Target: NUDIX hydrolase from Brevibacillus

Target sequence: MELLHVNVAYVLLYDPDADKVLMVQNEEHWSLPGGKREAGELLCDAAKREAMEETGLSVQVGQIVHVSEKVIGREFATFVTFMGEIVGGELGTTDSEIQASGKALPKQKS

Starting nanobody, numbered sequentially along the chain: QVQLQESGGGLVQAGGSLRLSCAASGTNIRTRPMGWYRQAPGKERELVAGILIDGGTKYADSVKSRFTISRDNAKNTVYLQMNSLKPEDTAVYYCAASWVSLYVPDYWGQGTQVTVSS

Structure prediction before any mutation:
Amino acid sequence: MELLHVNVAYVLLYDPDADKVLMVQNEEHWSLPGGKREAGELLCDAAKREAMEETGLSVQVGQIVHVSEKVIGREFATFVTFMGEIVGGELGTTDSEIQASGKALPKQKS
Amino acid sequence: QVQLQESGGGLVQAGGSLRLSCAASGTNIRTRPMGWYRQAPGKERELVAGILIDGGTKYADSVKSRFTISRDNAKNTVYLQMNSLKPEDTAVYYCAASWVSLYVPDYWGQGTQVTVSS
Repeated sequence: MELLHVNVAYVLLYDPDADKVLMVQNEEHWSLPGGKREAGELLCDAAKREAMEETGLSVQVGQIVHVSEKVIGREFATFVTFMGEIVGGELGTTDSEIQASGKALPKQKS
Repeated sequence: QVQLQESGGGLVQAGGSLRLSCAASGTNIRTRPMGWYRQAPGKERELVAGILIDGGTKYADSVKSRFTISRDNAKNTVYLQMNSLKPEDTAVYYCAASWVSLYVPDYWGQGTQVTVSS
């Protein structure tokens, strides 16, 4: 039995003024911005890269706020969530929805 | 709680200039995209000018080179300098603060009327 170890980084982007969290939609489900880290990449850098790719936002990442593990199929997955801060960029405008607590812009796939 | 207060509107003849101000409280404009929007009677509200967290600016094509958005982070205030005004610039002008997108602002001011006469 072989398991591929994968590491997934998420970033929590929170607006305390409106009590909103930025979520992205991948097909039919919502998640925090994030994804699998690439070879040779630090998890914090994966979180920043995925935020830019998925949202168009430049972020700084701070402390880890959540870690979990799960075996999914043949993958042993470690999920790491960082607290983040938006420092630049702008959310993509092709989908005009903006997150309320638990909402996100639809992610454009492929 | 976030509050935005516009000022500087009024009546001006075509070719004239106005400067709008938007004083913010309850938030730091340095950490938010800020924008000026306008709505003429019977029309949809449109983005006129925006300034992003990193200082980048955007303008509607109809006002490019005539209008300039700027901010003073120490005074927590955003400005719109409007030069070479035309009658079609007549509208209520709104300041707004966004979290992530200028196209979906989260907080609005009450608006200030700008009227440009021929």

No measurements were involved here; all structures and outcomes were computed.

Predicted affinity for Arg32→Lys + Tyr107→His: improved over the starting binder. In CDR1, Lys32 kept arginine's salt bridges to target Asp15 and Asp17. In CDR3, His107 gave up tyrosine's hydrogen bonds to the backbone of target Asp17 and Ala18, while binder Asp106 settled against Ala18. These contacts did not clearly explain the gain. The mutant became the incumbent.

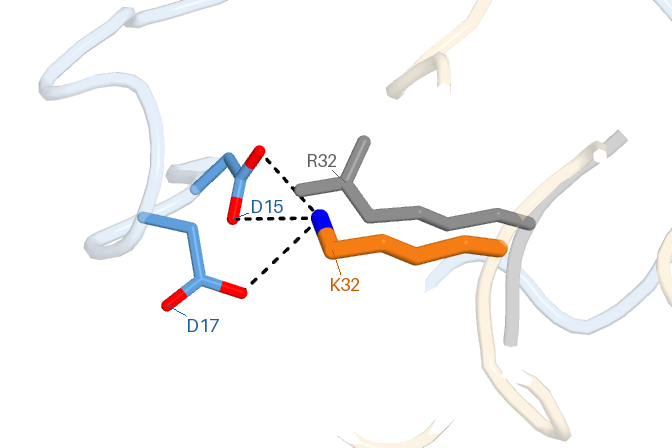
Arg32→Lys beside target Asp15 and Asp17, with the old side chain gray, the new one orange and target residues blue. These views use one predicted model apiece and draw its polar contacts as dashes; the text counts only contacts that most of the models share.

After Leu52→Asn + His107→Tyr, the complex was predicted to form far less readily. Leu52 in CDR2 had only brushed target Gly89 and Glu90, and His107 had grazed target Asp17 and Ala18. The mutant could not be placed reliably, and such light contacts did not explain why.

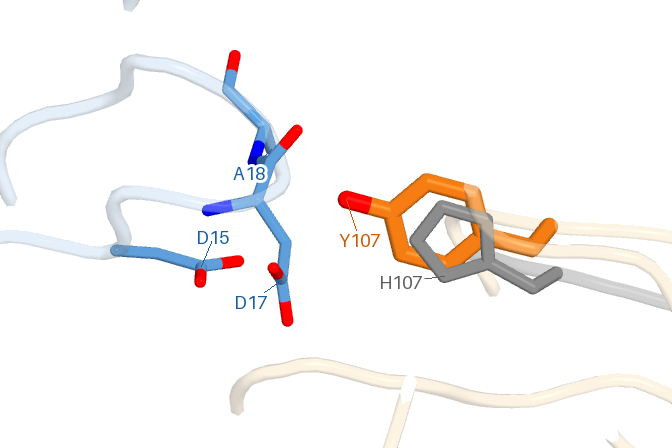
His107→Tyr near target Asp15, Asp17 and Ala18.

With Leu52→Lys + Lys58→His + Asp106→Leu, binding was expected to be severely compromised. In the incumbent, Lys58 had paired with target Glu90, and Asp106 with target Lys20. No dependable complex emerged, possibly because a mostly neutral histidine and a nonpolar leucine could not replace those salt bridges.

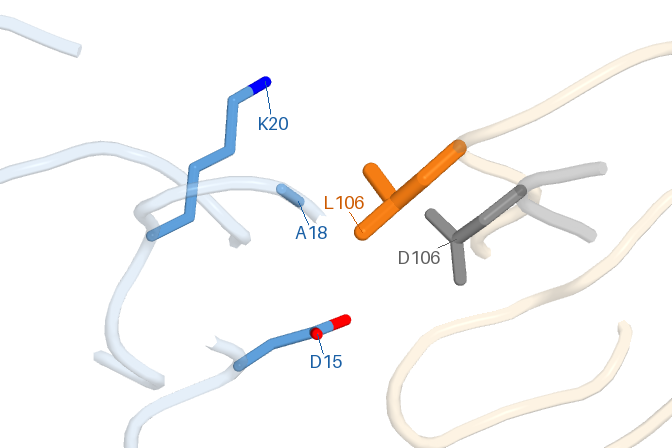
Asp106→Leu near target Asp15, Ala18 and Lys20.

Lys32→Arg + Val100→Gln + His107→Trp rendered the binder far less potent than the incumbent in modelled binding. Val100 had rested against target Leu91, their backbones hydrogen-bonded. Polar glutamine may have suited that nonpolar neighbour poorly, but the mutant's position was uncertain and no change was isolated.

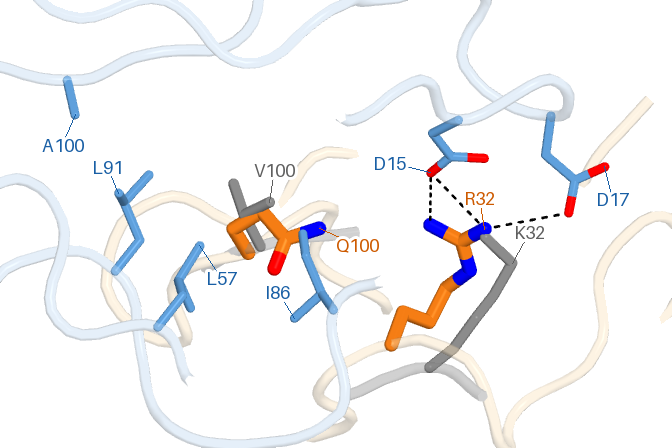
Val100→Gln and Lys32→Arg, with target residues including Asp15, Asp17 and Leu91.

Computed affinity for Leu52→Ile + Tyr103→Asp + His107→Glu: greatly reduced. Binder Tyr103 and His107 had lain at the fringe of target Glu90 and Asp17, respectively. New carboxylates beside these acidic residues could have been repelled, though there was no trustworthy arrangement to inspect.

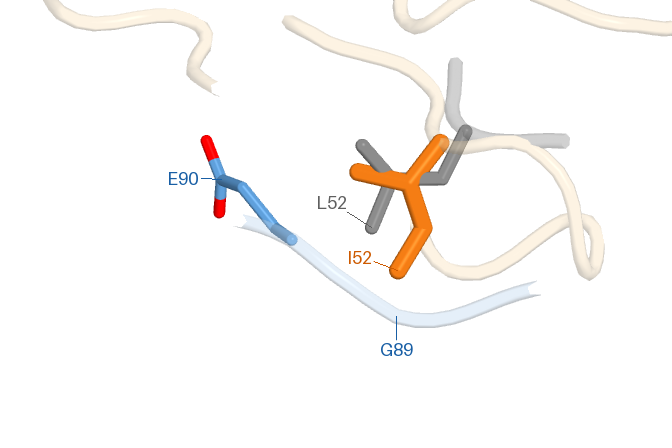
Leu52→Ile beside target Gly89 and Glu90.

The binder carrying Leu52→Lys + Trp99→Arg + Val100→Trp was predicted to associate much less readily. Trp99 in CDR3 had nestled among target Leu13, Tyr14, Asp15, Lys20, Val21, Leu22 and Ile86. Putting a charge in that largely hydrophobic site, with added bulk next door, plausibly explained the lack of a settled binding mode.

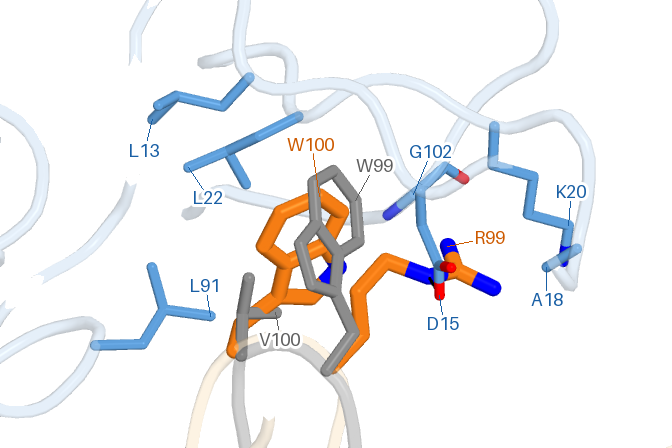
Trp99→Arg and Val100→Trp, with target residues including Leu13, Leu22 and Leu91.

Once Leu52→Phe + Asp106→Gly were made, modelled binding was badly compromised. Glycine left no side chain to meet target Ala18 or pair with Lys20, and phenylalanine added bulk near target Glu90. Either could have mattered; the geometry remained unresolved.

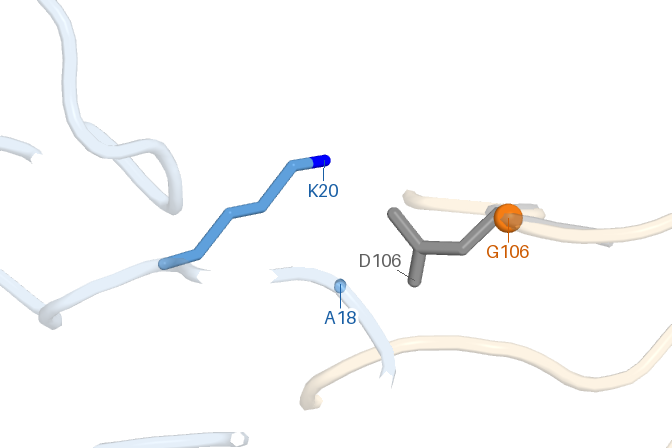
Asp106→Gly, laid onto the incumbent's pose, near target Ala18 and Lys20.

Asp54→Tyr + Val100→Ala left a far weaker predicted binder than the incumbent. Asp54 had sat against target Gly88, where a large ring might not have fitted, and alanine offered target Leu91 less surface than valine had. No reliable structure supported either reading.

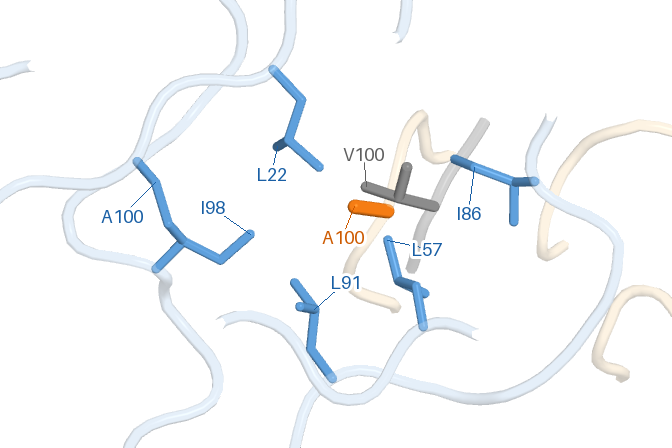
Val100→Ala, with target residues including Leu22, Leu57, Ile86 and Leu91.

Predicted affinity for Met34→Val + Val100→Pro: greatly improved. Proline, lacking an amide hydrogen, lost the backbone bond to target Leu91 and only skimmed Leu22, Leu57, Ile86 and Leu91. However, binder Asp54 gained a hydrogen bond to the backbone of target Gly89, and the backbone of Trp99 gained one to target Lys20. Proline may have stiffened CDR3 in a favorable shape. Residue 34 made no lasting contact before or after, though an indirect contribution remained possible. Both changes were carried forward.

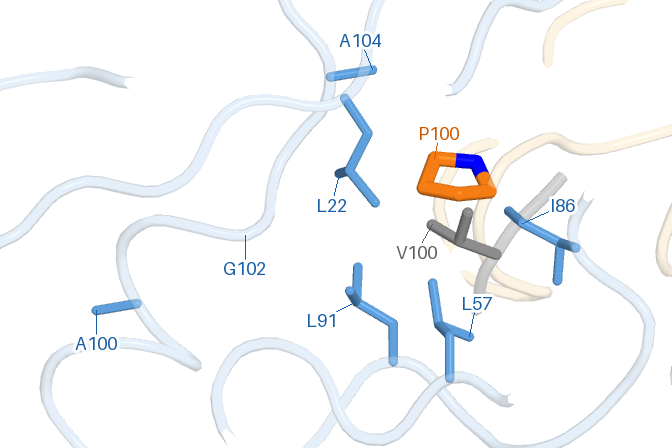
Val100→Pro, with target residues including Leu22, Leu57, Ile86 and Leu91.

After Gly26→Gln + Leu52→Ile, the complex was expected to form about as readily. Gln26 grazed target Asp17 as glycine had, and Ile52 still brushed target Gly89, though no longer Glu90. These peripheral positions seemed to tolerate the changes, and the incumbent stayed.

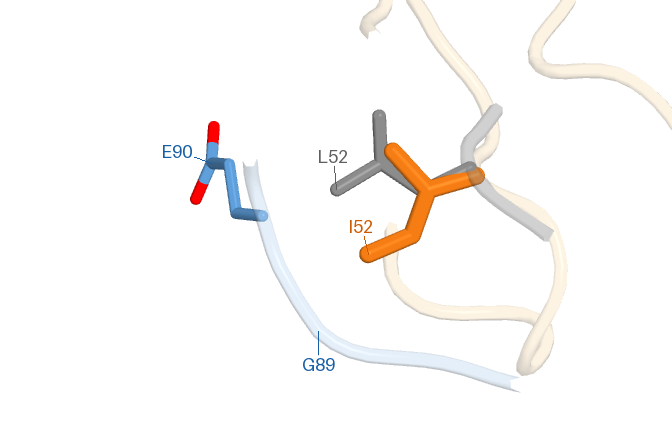
Leu52→Ile next to target Gly89 and Glu90.

With Ile53→Leu + Asp54→Gln + Val104→Phe, computed binding was heavily compromised. Leu53 still lay against target Ile86 and Val87, and Phe104 reached target Leu91 and Gly102. Gln54, however, hydrogen-bonded to the backbone of target Val87, abandoning aspartate's contacts with Gly88 and Gly89. The added packing perhaps could not repay the loosened grip on that loop.

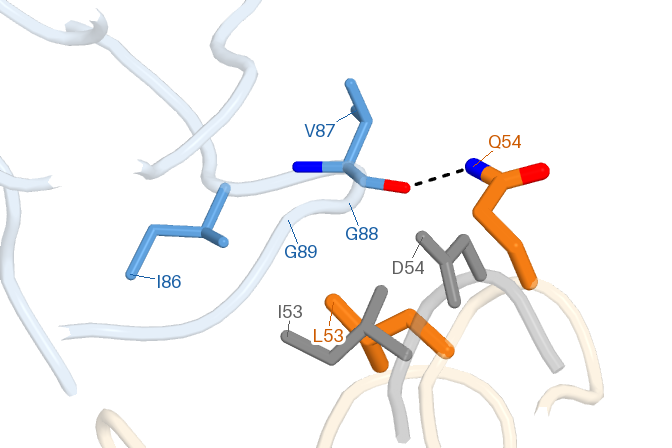
Ile53→Leu and Asp54→Gln along target Ile86, Val87, Gly88 and Gly89.

Asp54→Tyr + Lys58→Glu + Trp99→Phe made the binder much less potent in predicted binding. The changes removed the carboxylate by target Gly89, reversed the charge facing target Glu90 and shrank the central aromatic ring. Any of them might have caused the failure to find a convincing placement.

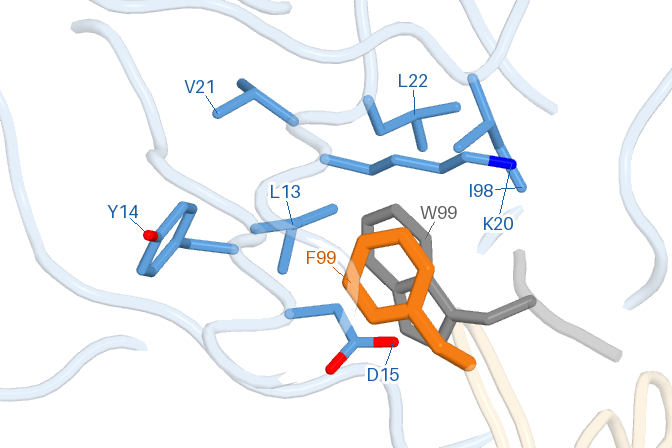
Trp99→Phe, with target residues including Leu13, Tyr14, Lys20 and Leu22.

Modelled affinity for Lys32→Arg + His107→Tyr: essentially unaltered. Arg32 kept the salt bridges to target Asp15 and Asp17, suggesting that either cation served. Tyr107 hydrogen-bonded to the backbone of target Asp17 and leaned on Ala18, which binder Asp106 released. Undoing the earliest changes thus made little difference in this background, and the incumbent was retained.

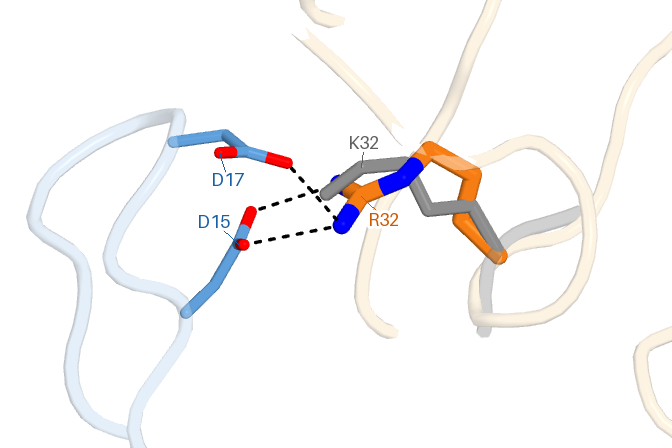
Lys32→Arg beside target Asp15 and Asp17.

Following Ile53→Val + Asp54→Asn, the complex was predicted to form less readily. The shorter Val53 held target Val87 but lost Ile86, while Asn54 stayed against target Gly88 without the hydrogen bond to Gly89. Binder Lys32 also lost its packing against target Asp17. Even conservative changes appeared to loosen the fit of CDR2.

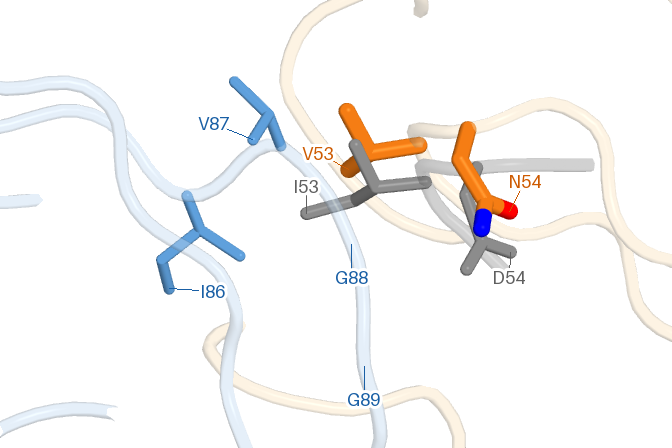
Asp54→Asn and Ile53→Val along target Ile86, Val87, Gly88 and Gly89.

With Trp99→Phe + Pro100→Val + His107→Tyr, binding was expected to be sharply compromised. Phe99 occupied tryptophan's site but lost target Leu13 and its own backbone hydrogen bond to target Lys20. Val100 met target Leu22 and Leu91, and Tyr107 bonded to the backbone of target Asp17 and Ala18. Since Tyr107 had been tolerated alongside Arg32, the smaller ring and the missing proline were the likelier causes.

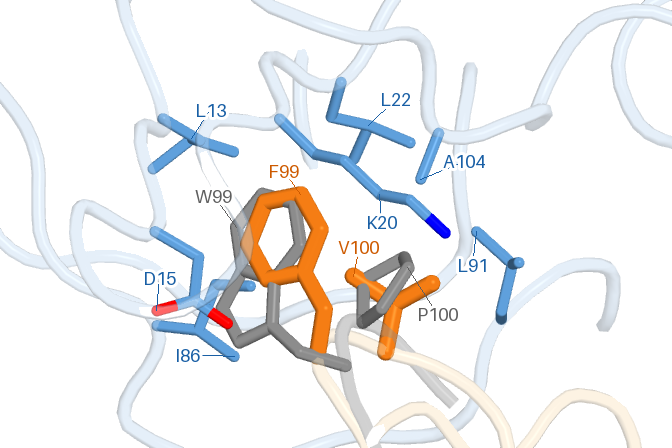
Trp99→Phe and Pro100→Val, with target residues including Leu13, Lys20, Leu22 and Leu91.

Pro33→Leu + Val104→Asp + His107→Phe rendered the binder more potent than the incumbent in computed binding. Phe107 lay against target Asp17 and Ala18, which histidine had merely grazed. Leu33 made no steady contact, Asp104 remained at the edge of target Lys20, and Trp99 lost touch with target Val21. Closer ring packing and a negative charge near the lysine may both have helped. All three changes entered the incumbent.

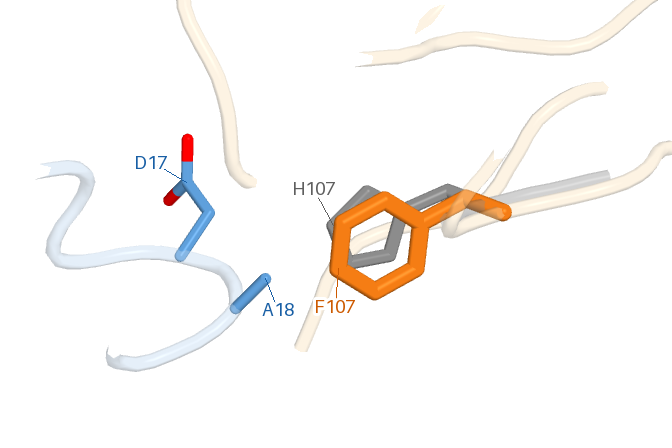
His107→Phe beside target Asp17 and Ala18.

Predicted affinity for Gly26→Glu + Leu52→Gln + Pro100→Ala: compromised. Glu26 stayed peripheral, Gln52 hydrogen-bonded to target Glu90, and Ala100 traded proline's contact with target Ala104 for packing and a backbone bond with Leu91. Meanwhile, the hydrogen bonds from binder Asp54 to target Gly89 and from binder Trp99 to target Lys20 disappeared. These may have been worth more than the new ones.

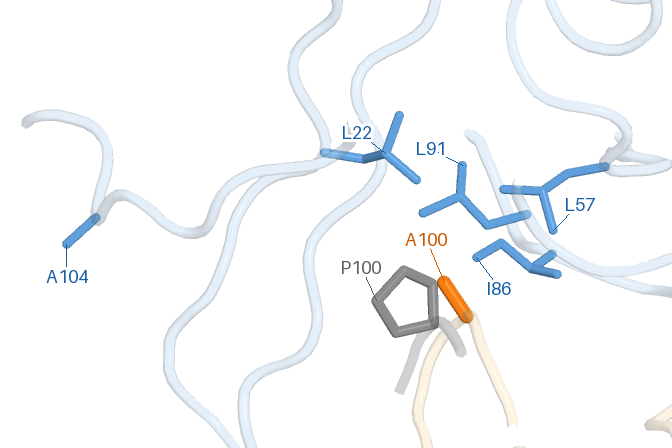
Pro100→Ala, with target residues including Leu22, Leu91 and Ala104.

After Ile53→Met + Trp99→Glu + Ser101→Met, the complex was predicted to form far less readily. Ile53 had rested on target Ile86 and Val87, Ser101 on target Leu91, and Trp99 in the site lined by target Leu13, Leu22 and Ile86. No credible placement was found. Replacing the large ring with a carboxylate near target Asp15 was a likely cause, although either methionine could have contributed.

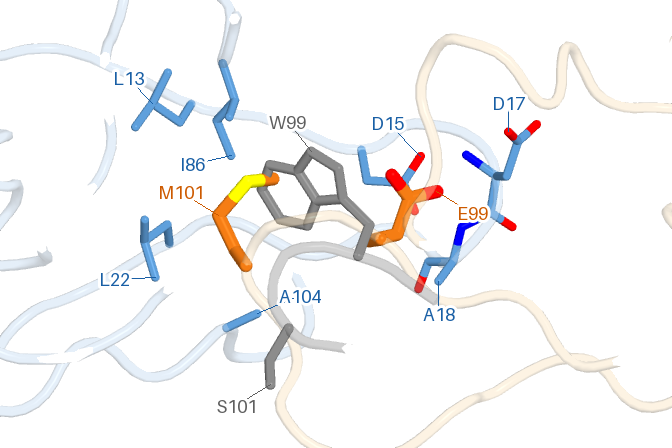
Trp99→Glu and Ser101→Met, laid onto the incumbent's pose, with target residues including Leu13, Asp15, Leu22 and Ile86.

With Pro100→Gly + Asp104→Met, modelled binding was compromised. Met104 had no stable partner on the target, whereas aspartate had brushed target Lys20. Gly100 recovered the backbone bond to target Leu91, and again the hydrogen bonds to target Gly89 and Lys20 vanished. The repetition suggested that proline's rigid ring supported a better arrangement than backbone pairing with Leu91 did.

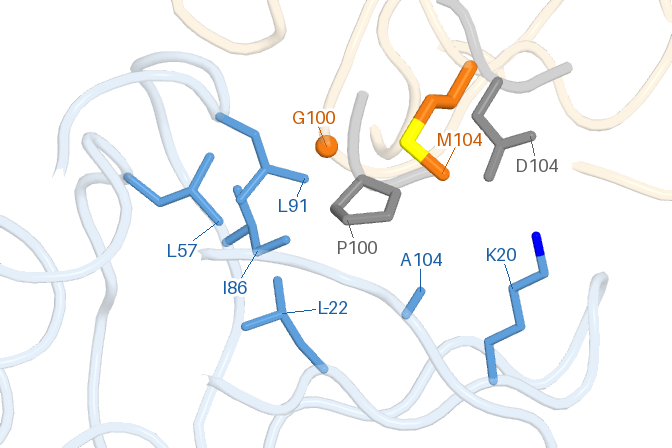
Pro100→Gly and Asp104→Met, with target residues including Lys20, Leu91 and Ala104.

The best design overall carried Arg32→Lys + Pro33→Leu + Met34→Val + Val100→Pro + Val104→Asp + Tyr107→Phe. It was predicted to bind far better than the starting nanobody, through a confidently modelled interface.

Final sequence: QVQLQESGGGLVQAGGSLRLSCAASGTNIRTKLVGWYRQAPGKERELVAGILIDGGTKYADSVKSRFTISRDNAKNTVYLQMNSLKPEDTAVYYCAASWPSLYDPDFWGQGTQVTVSS

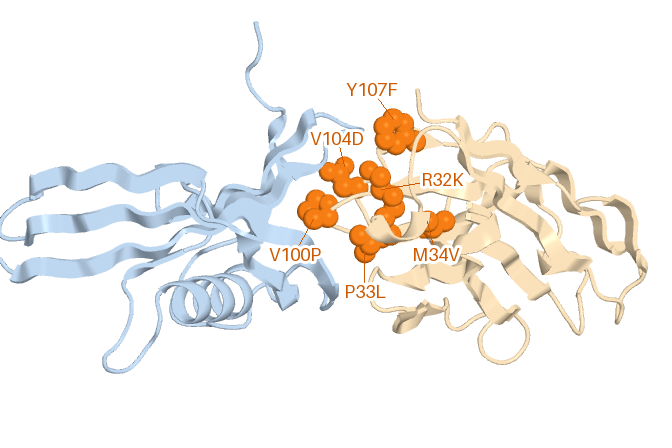
The whole final complex, with the target pale blue, the binder pale orange and the side chains that differ from the start as orange spheres.

For this target, the predictions favored tryptophan at binder position 99, filling the site around target Leu13, Leu22 and Ile86, followed by proline at 100. In CDR2, they favored isoleucine at 53 against target Ile86 and Val87, and aspartate at 54 to bond with the backbone of target Gly89. Complementary charges surrounded this core: lysine or arginine at 32 for target Asp15 and Asp17, lysine at 58 for target Glu90, and aspartate at 106 for target Lys20. A ring at 107, phenylalanine in the best design, suited target Asp17 and Ala18.

The predictions disfavored mutants with a smaller or charged residue at 99, a replacement for Pro100, altered side chains at 53 and 54, or missing salt-bridge partners. Because changes always came in groups, each preference for a single position remained an inference.